Talking through an antibody interface on the bacterial ribonuclease VapC

The residue to watch on this target was a glutamate in the loop just past a helix, exposed and negatively charged, with more acids along the helices nearby. Between those acids lay greasy patches of leucine, isoleucine and alanine, so a binder here had to satisfy charge and bury hydrophobic surface at once. The target was VapC, a bacterial ribonuclease and the toxin half of a toxin-antitoxin pair. The binder was an antibody Fv, with its heavy chain called HC and its light chain LC.

Target sequence: MPNRIFIDTLFVIALINRRDQYHQQALDLAEQFEGHPLLVTDAVLLEIGNALARSYKQEAVEIIEQFLTAEEVEVVHLTPRLFTQGLTLYKSHQDKTWGLVDCISFIVMREAGVNRALTFDQHFVQAGFQALIRELPHT
Starting antibody: VH: QVQLQQSDAELVKPGASVKISCKASGYTFIIFGFHWVKQKPEQGLEWIGYIRLFDLTTKYNEKFKGKATLTADKSSSTAYMQLNSLTSEDSAVYFCKMGIRGYWGQGTTLTVSS VL: DIVMTQSQKFMSTSLGNRVSVTCKASQNLGDFIAWFQQKPGQSPKTLIYSATNRASGVPDRFTGSGSGTDFTLTINNVQSEDLAEYFCQQYYDSPRTFGGGTKLEIK

Structure prediction before any mutation:
Amino acid sequence: MPNRIFIDTLFVIALINRRDQYHQQALDLAEQFEGHPLLVTDAVLLEIGNALARSYKQEAVEIIEQFLTAEEVEVVHLTPRLFTQGLTLYKSHQDKTWGLVDCISFIVMREAGVNRALTFDQHFVQAGFQALIRELPHT
Amino acid sequence: QVQLQQSDAELVKPGASVKISCKASGYTFIIFGFHWVKQKPEQGLEWIGYIRLFDLTTKYNEKFKGKATLTADKSSSTAYMQLNSLTSEDSAVYFCKMGIRGYWGQGTTLTVSS
Amino acid sequence: DIVMTQSQKFMSTSLGNRVSVTCKASQNLGDFIAWFQQKPGQSPKTLIYSATNRASGVPDRFTGSGSGTDFTLTINNVQSEDLAEYFCQQYYDSPRTFGGGTKLEIK
Repeated sequence: MPNRIFIDTLFVIALINRRDQYHQQALDLAEQFEGHPLLVTDAVLLEIGNALARSYKQEAVEIIEQFLTAEEVEVVHLTPRLFTQGLTLYKSHQDKTWGLVDCISFIVMREAGVNRALTFDQHFVQAGFQALIRELPHT
Repeated sequence: QVQLQQSDAELVKPGASVKISCKASGYTFIIFGFHWVKQKPEQGLEWIGYIRLFDLTTKYNEKFKGKATLTADKSSSTAYMQLNSLTSEDSAVYFCKMGIRGYWGQGTTLTVSS
Repeated sequence: DIVMTQSQKFMSTSLGNRVSVTCKASQNLGDFIAWFQQKPGQSPKTLIYSATNRASGVPDRFTGSGSGTDFTLTINNVQSEDLAEYFCQQYYDSPRTFGGGTKLEIK
């Protein structure tokens, strides 16, 4: 079974927005993992749509539709069970600043046996996952 | 299903330029790009560079800077590679491809002959 | 540039046998290596990516192994249609580079 990589909201935002501090790293990572099997939730897709609505709405539509239709991408849809499990995880970690979408992502990754994520969010590392980050190029 | 269709074989004279096209059909990949690869029978495969359709970002193998120019048209999902100042060393089969797992074009044979 | 070395240019085998094609990188790649098959007169076809993952539609008799600098493509139960040239490619760093290829002949 192919070892899928989870995609987080911040990675996609960095990829689309040229002014994002991680834009160049996101480009390099996207090239490196182009075509690799991916895992995403529709909660992440909602965050992407909301975050890009003001300045990048057409780009957001294009990328969301590609995630929904690409054979290499599995989209996990929210269910009442996933929402409740995510909220429980969110509630039980009062000492963390983890967002609810992150908590849902962690549940999905655990259930799928996926340990690696394309993200710039340190919360994934705090939750015990590997964030696929490329060091900035040395001059 | 995605298919990459490249332009027809070219026979050209030294010193000329040529522009090879690669059209993706059946889908649009906003975050992926086209890679170009050169193959000579006895020298193997060489990566030329990459262009992303979303924002036309390019990256080149330094060996091919000045020789190759990559462009694209997002609306037609078509990538282009222009090769300049052609010599017999540029005679090869040129492939476009998308993704590491992805699709390869059928190849375009370039013959540079006087 | 990262140099990819396939030390055997030619290999010969019989139907049903197991063969291994090796590839050595000049530096640690982690798992950022792919394997391609190219039959005469055709475009390359992706067999393996991320060192061990089979591409869609690739028979399970093709397996990839190795990590770091030493990588192997293994073909079990060799079939007549496996007559091809096999290339490794690193995609760890730019420029992406290929091995010199290994031609598999079937007796």

Numbering ran sequentially along each chain, and the opening glutamate was target Glu34. Structures and outcomes alike were computed, and no experiment has confirmed any of them. Each step was compared with the best design so far, the reference, which at first was the starting antibody.

The first step made two replacements, HC F32N/R52F. Phe32, in the first heavy-chain loop, packed against target Glu34. Arg52, in the second, packed on target Leu15 and used its side chain to hydrogen-bond that residue's backbone. The binder bearing HC F32N/R52F was predicted to stick to the target as well as the reference, which therefore stayed unchanged. Asn32 still lay against Glu34, while Phe52 packed on Leu15 and Leu27. Perhaps the new hydrophobic contact paid for the lost hydrogen bond.

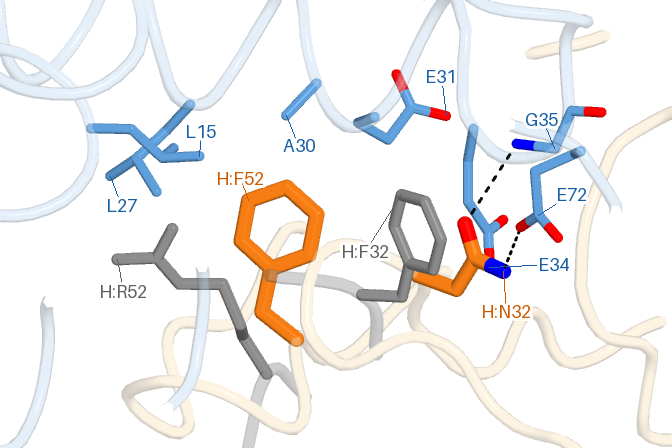
HC F32N and R52F in close-up, with the old side chains gray, the new ones orange, and target residues including Leu15, Leu27 and Glu34 blue. Only one of the repeated predictions is pictured each time, with dashes for its possible hydrogen bonds; the text follows the consensus of the predictions, so the two can differ.

The second step made four: HC F32N/HC G33T/LC F32L/LC S94V. HC Gly33 offered only a backbone hydrogen bond to Glu34. LC Phe32 packed on target Gln32 and Phe33, and LC Ser94 had no steady contact. The affinity conferred by the four together was predicted to exceed that of the reference, and this design became the new reference. HC Thr33 kept the backbone bond, added a side-chain hydrogen bond to Glu34 and packed on Glu31. LC Leu32 only grazed the target, and Val94 touched nothing steadily. A small hydroxyl facing a carboxylate is a plausible source of the gain, but the four were never separated.

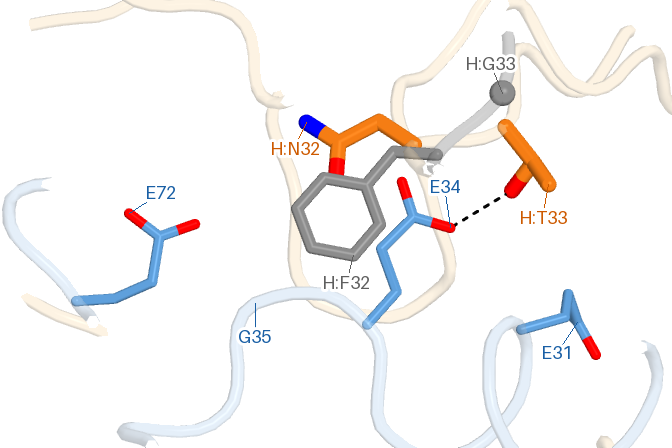
HC F32N and G33T, drawn with target Glu31, Glu34, Gly35 and Glu72.

Next came HC R101A, in the third heavy-chain loop. Arg101 packed along target Glu34, Gly35 and His36, and its side chain hydrogen-bonded both His36 and the backbone of Gly35. The effect of HC R101A on binding was predicted to be neutral, so the reference stood. Ala101 merely brushed Glu34. Elsewhere, HC Asn32 gained a hydrogen bond to Glu34 and LC Asp31 a salt bridge to Arg116, which may have made up the loss.

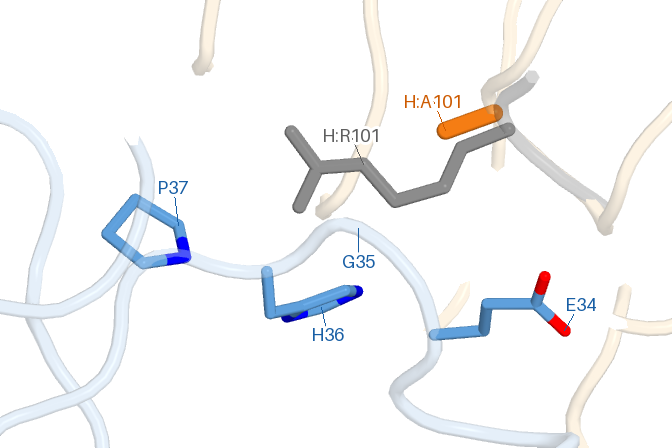
HC R101A beside target Glu34, Gly35, His36 and Pro37.

The fourth step was HC M98Y. Met98 had only slight contact with Glu34. Per the model, HC M98Y probably left recognition of the target intact, and the reference was kept. Tyr98 found no steady partner of its own. With so little contact before or after, this side chain probably contributed little directly.

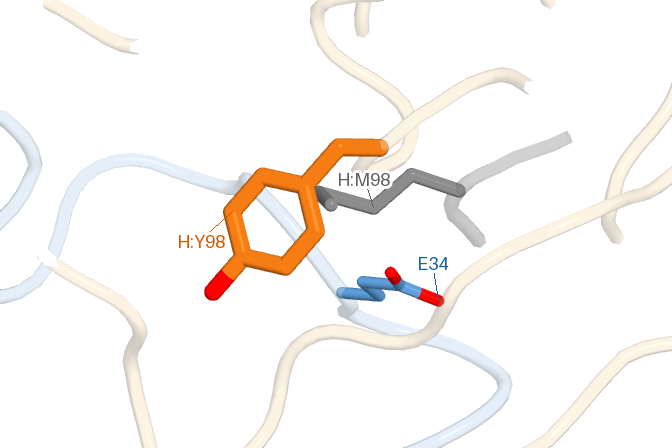
HC M98Y, with target Glu34.

The fifth step paired HC F54W with LC L32E. Phe54 packed on target Ile16, Glu59 and Ile63, while LC Leu32 grazed Gln32 and Arg134. When the pair was introduced into the reference, predicted binding declined sharply, and the pair was dropped. Trp54 held Ile16 and Glu59 but lost Ile63. LC Glu32 did form a salt bridge with Arg134, yet the antibody's modelled placement shifted and HC Phe29 lost Phe67. The bulkier tryptophan may have fitted poorly, though this step alone could not say which replacement did the harm.

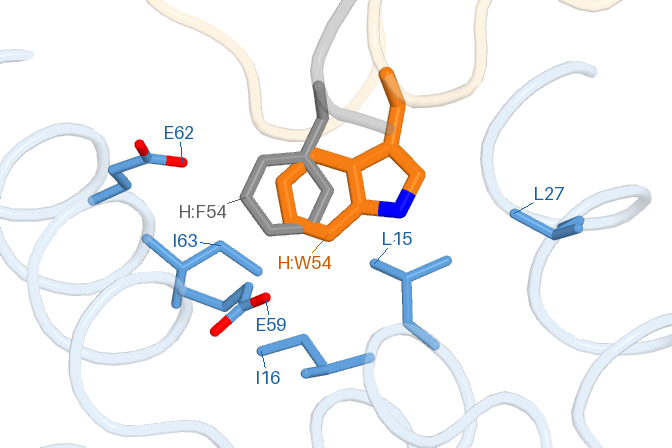
HC F54W among target residues including Leu15, Ile16, Glu59 and Ile63.

The sixth step stayed on the light chain, with LC Y49F/D93Y. Tyr49 skimmed His36, and Asp93 lightly touched Arg134 and Pro137. With LC Y49F/D93Y aboard, the binder's engagement with the target was predicted to be preserved, and the reference did not move. Phe49 packed on Pro37 and Tyr93 on Pro137. Both aromatic rings could rest against proline, so the hydroxyl of Tyr49 seemed dispensable.

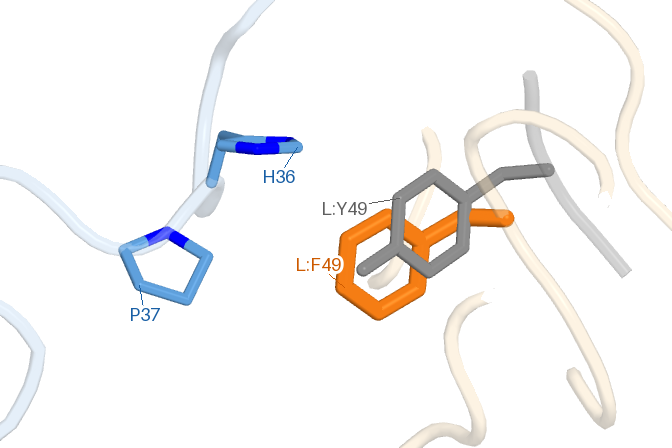
LC Y49F, with target His36 and Pro37.

The seventh step was HC I100E with LC D93Q. Ile100 sat lightly against target Glu31, and LC Asp93 again had only its faint contacts. The binder bearing both was predicted to stick to the target worse than the reference, so neither was retained. HC Glu100 now faced Glu31, acid against acid, while LC Gln93 had no steady contact. The placement shifted too, and HC His35 lost its hydrogen bond to Glu31. Charge repulsion is the likeliest reading, with the caveat that two residues changed.

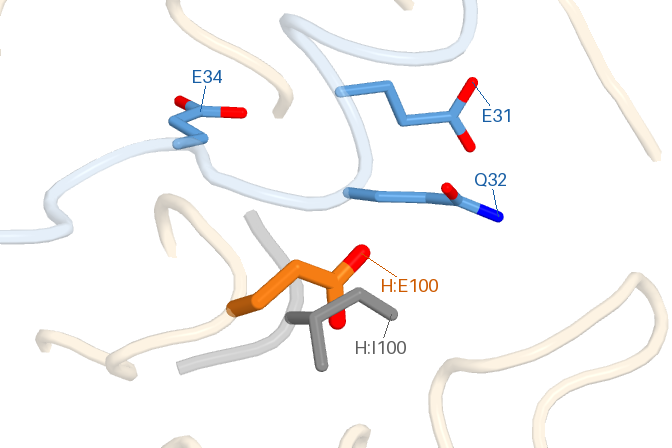
HC I100E near target Glu31, Gln32 and Glu34.

The eighth step combined HC R52H with LC Y92D. In this reference Arg52 packed on Leu27 and its side chain hydrogen-bonded that residue's backbone. LC Tyr92 made a backbone hydrogen bond to Arg134. The affinity conferred by the pair was predicted to equal that of the reference, which remained in place. His52 reproduced both arginine contacts, and LC Asp92 added a salt bridge to Arg134. Against that, HC Lys74 lost its salt bridge with Glu62, a possible offset.

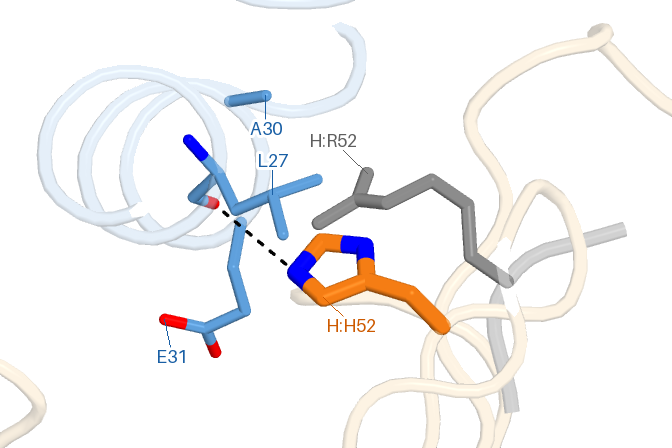
HC R52H against target Leu27, Ala30 and Glu31.

The ninth step was LC L32Y, from a leucine that just grazed Gln32 and Arg134. The effect of LC L32Y on binding was predicted to be neutral, and leucine stayed. Tyr32 packed on Phe33, ring near ring, but HC Ile30 lost its packing on Glu62 and Gln66. The two changes may have cancelled.

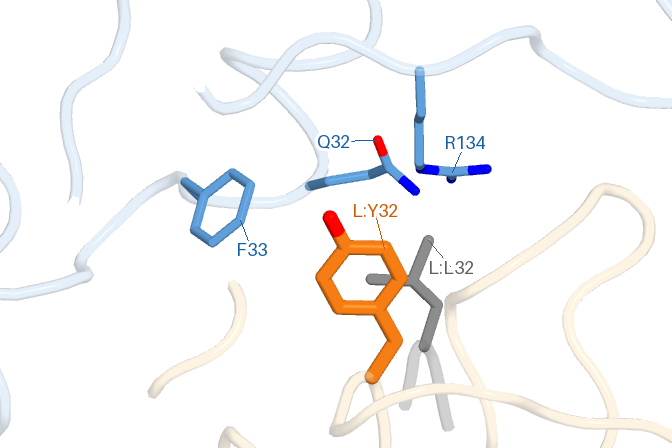
LC L32Y with target Gln32, Phe33 and Arg134.

The tenth step made four replacements: HC F54W/HC M98E/LC D31P/LC D93S. Phe54 had its packing on Ile16, Glu59 and Ile63; Met98 and LC Asp93 had slight contacts, and LC Asp31 none that held. Per the model, the set probably impaired recognition of the target, and it was set aside. Trp54 again missed Ile63, HC Glu98 put a negative charge near Glu34, and neither LC Pro31 nor LC Ser93 gained a steady contact. Like charges near Glu34 may have hurt, but the blame could not be divided here.

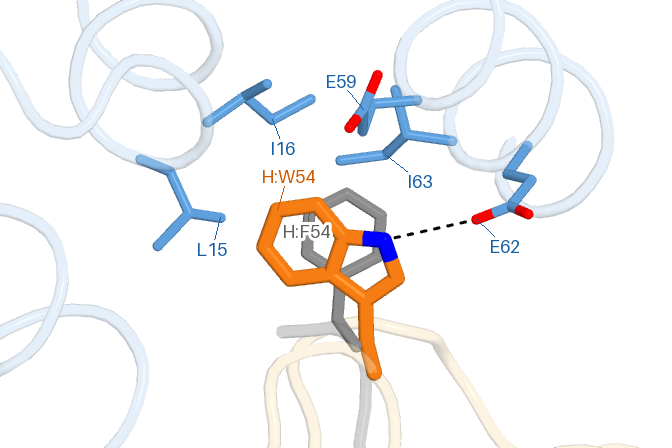
HC F54W, drawn with target Leu15, Ile16, Glu59, Glu62 and Ile63.

The eleventh step took one of those alone, LC D93S. When it was introduced into the reference, predicted binding held steady, and the reference was unchanged. Ser93 lost the faint touches on Arg134 and Pro137 and gained nothing. Those touches had probably been worth little.

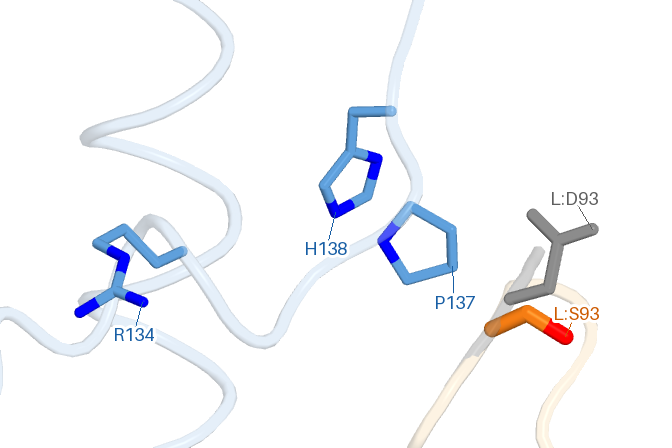
LC D93S near target Arg134, Pro137 and His138.

The twelfth step made four: HC T28Y/HC I30Q/LC T52Y/LC Y92D. HC Ile30 packed on Glu62 and Gln66 and made a backbone hydrogen bond to Gln66. Thr28 brushed Gln66, LC Thr52 touched nothing steadily, and LC Tyr92 had its backbone bond to Arg134. With all four aboard, engagement with the target was predicted to be impaired, and none was adopted. Gln30 kept its hold on Gln66 but lost Glu62; neither new tyrosine found a steady contact. LC Asp92 bridged to Arg134, while HC His35 lost Glu31. Trading greasy isoleucine for polar glutamine may have cost packing, though nothing isolated it.

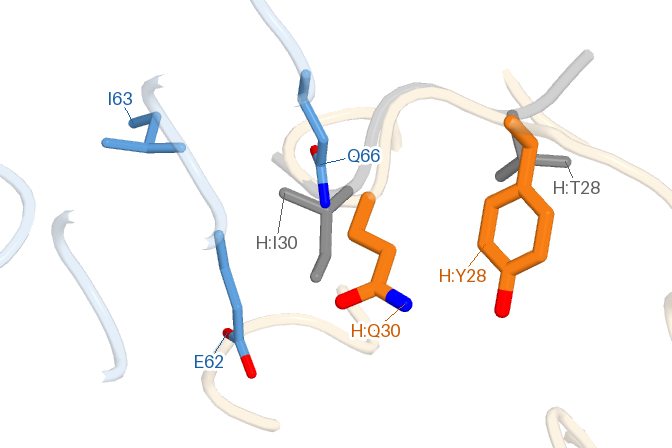
HC T28Y and I30Q, with target Glu62, Ile63 and Gln66.

The thirteenth step was HC D55N with LC D31E. HC Asp55 grazed Arg18 and Leu27, and LC Asp31 lacked a steady contact. The binder bearing both was predicted to stick to the target better than the reference, and it became the new reference. LC Glu31 formed a salt bridge with Arg116, which its longer acidic side chain may have helped it reach. HC Asn55 only skimmed His23 and Leu27, but its share of the gain remained unknown.

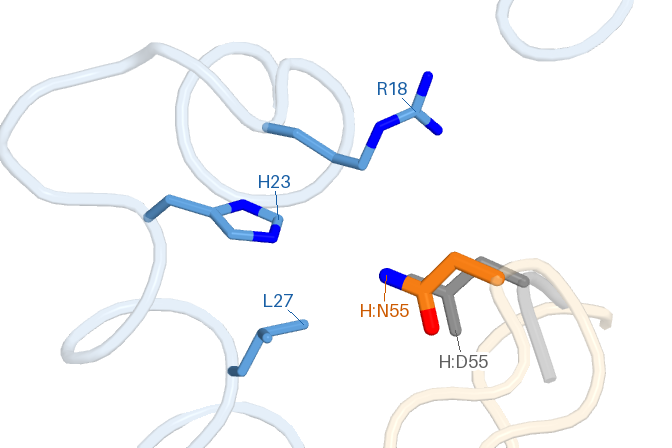
HC D55N beside target Arg18, His23 and Leu27.

The fourteenth step returned to HC R52F, now alone. Arg52 still packed on Leu27 and hydrogen-bonded its backbone. The affinity conferred by HC R52F was predicted to exceed that of the reference, and the replacement was carried forward. Phe52 packed on Leu27, Ala30 and Glu31, and neighboring Phe54 gained Leu27. Extra hydrophobic burial probably outweighed the lost hydrogen bond. In the first step, without the later changes, phenylalanine here had come with no gain.

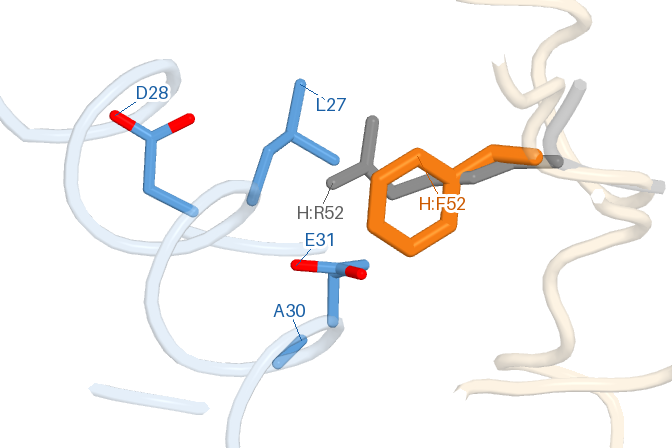
HC R52F against target Leu27, Asp28, Ala30 and Glu31.

That last design was the best overall, predicted to be far better than the starting antibody. It carried HC F32N/R52F/G33T/D55N and LC D31E/F32L/S94V.

Final antibody: VH: QVQLQQSDAELVKPGASVKISCKASGYTFIINTFHWVKQKPEQGLEWIGYIFLFNLTTKYNEKFKGKATLTADKSSSTAYMQLNSLTSEDSAVYFCKMGIRGYWGQGTTLTVSS VL: DIVMTQSQKFMSTSLGNRVSVTCKASQNLGELIAWFQQKPGQSPKTLIYSATNRASGVPDRFTGSGSGTDFTLTINNVQSEDLAEYFCQQYYDVPRTFGGGTKLEIK

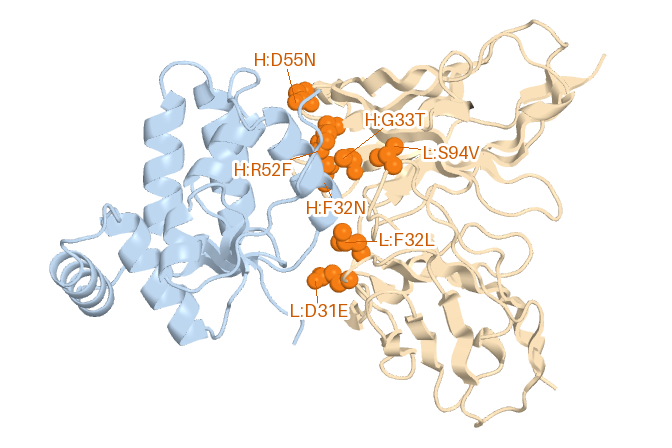
The whole final complex, target pale blue and antibody pale orange, with the side chains that differ from the start as orange spheres.

So what did this target want? The predictions favored hydrophobic side chains where the heavy chain met the helices: isoleucine at 30 and 31, and phenylalanine at 52 and 54, over Leu15, Ile16, Leu27 and Ile63. Position 52 had the clearest support, from a replacement made alone, although its benefit depended on the surrounding design. Near Glu31 and Glu34 they favored small polar or neutral partners, such as HC Thr33, Asn32 and His35. Basic residues also suited the acids: HC Lys59 met Asp28, HC Lys74 met Glu62 and LC Arg96 met Glu31, though none of these three was varied. The light chain could use an acid at 31 to meet Arg116. LC 93 was tolerant, and HC Arg101 could be trimmed to alanine without a predicted loss.

The predictions advised against acids at HC 98 and 100, which faced the target's own acids, and against tryptophan at HC 54, which twice accompanied a decline. Those warnings came from combined replacements, so they remain strong suspicions rather than settled rules.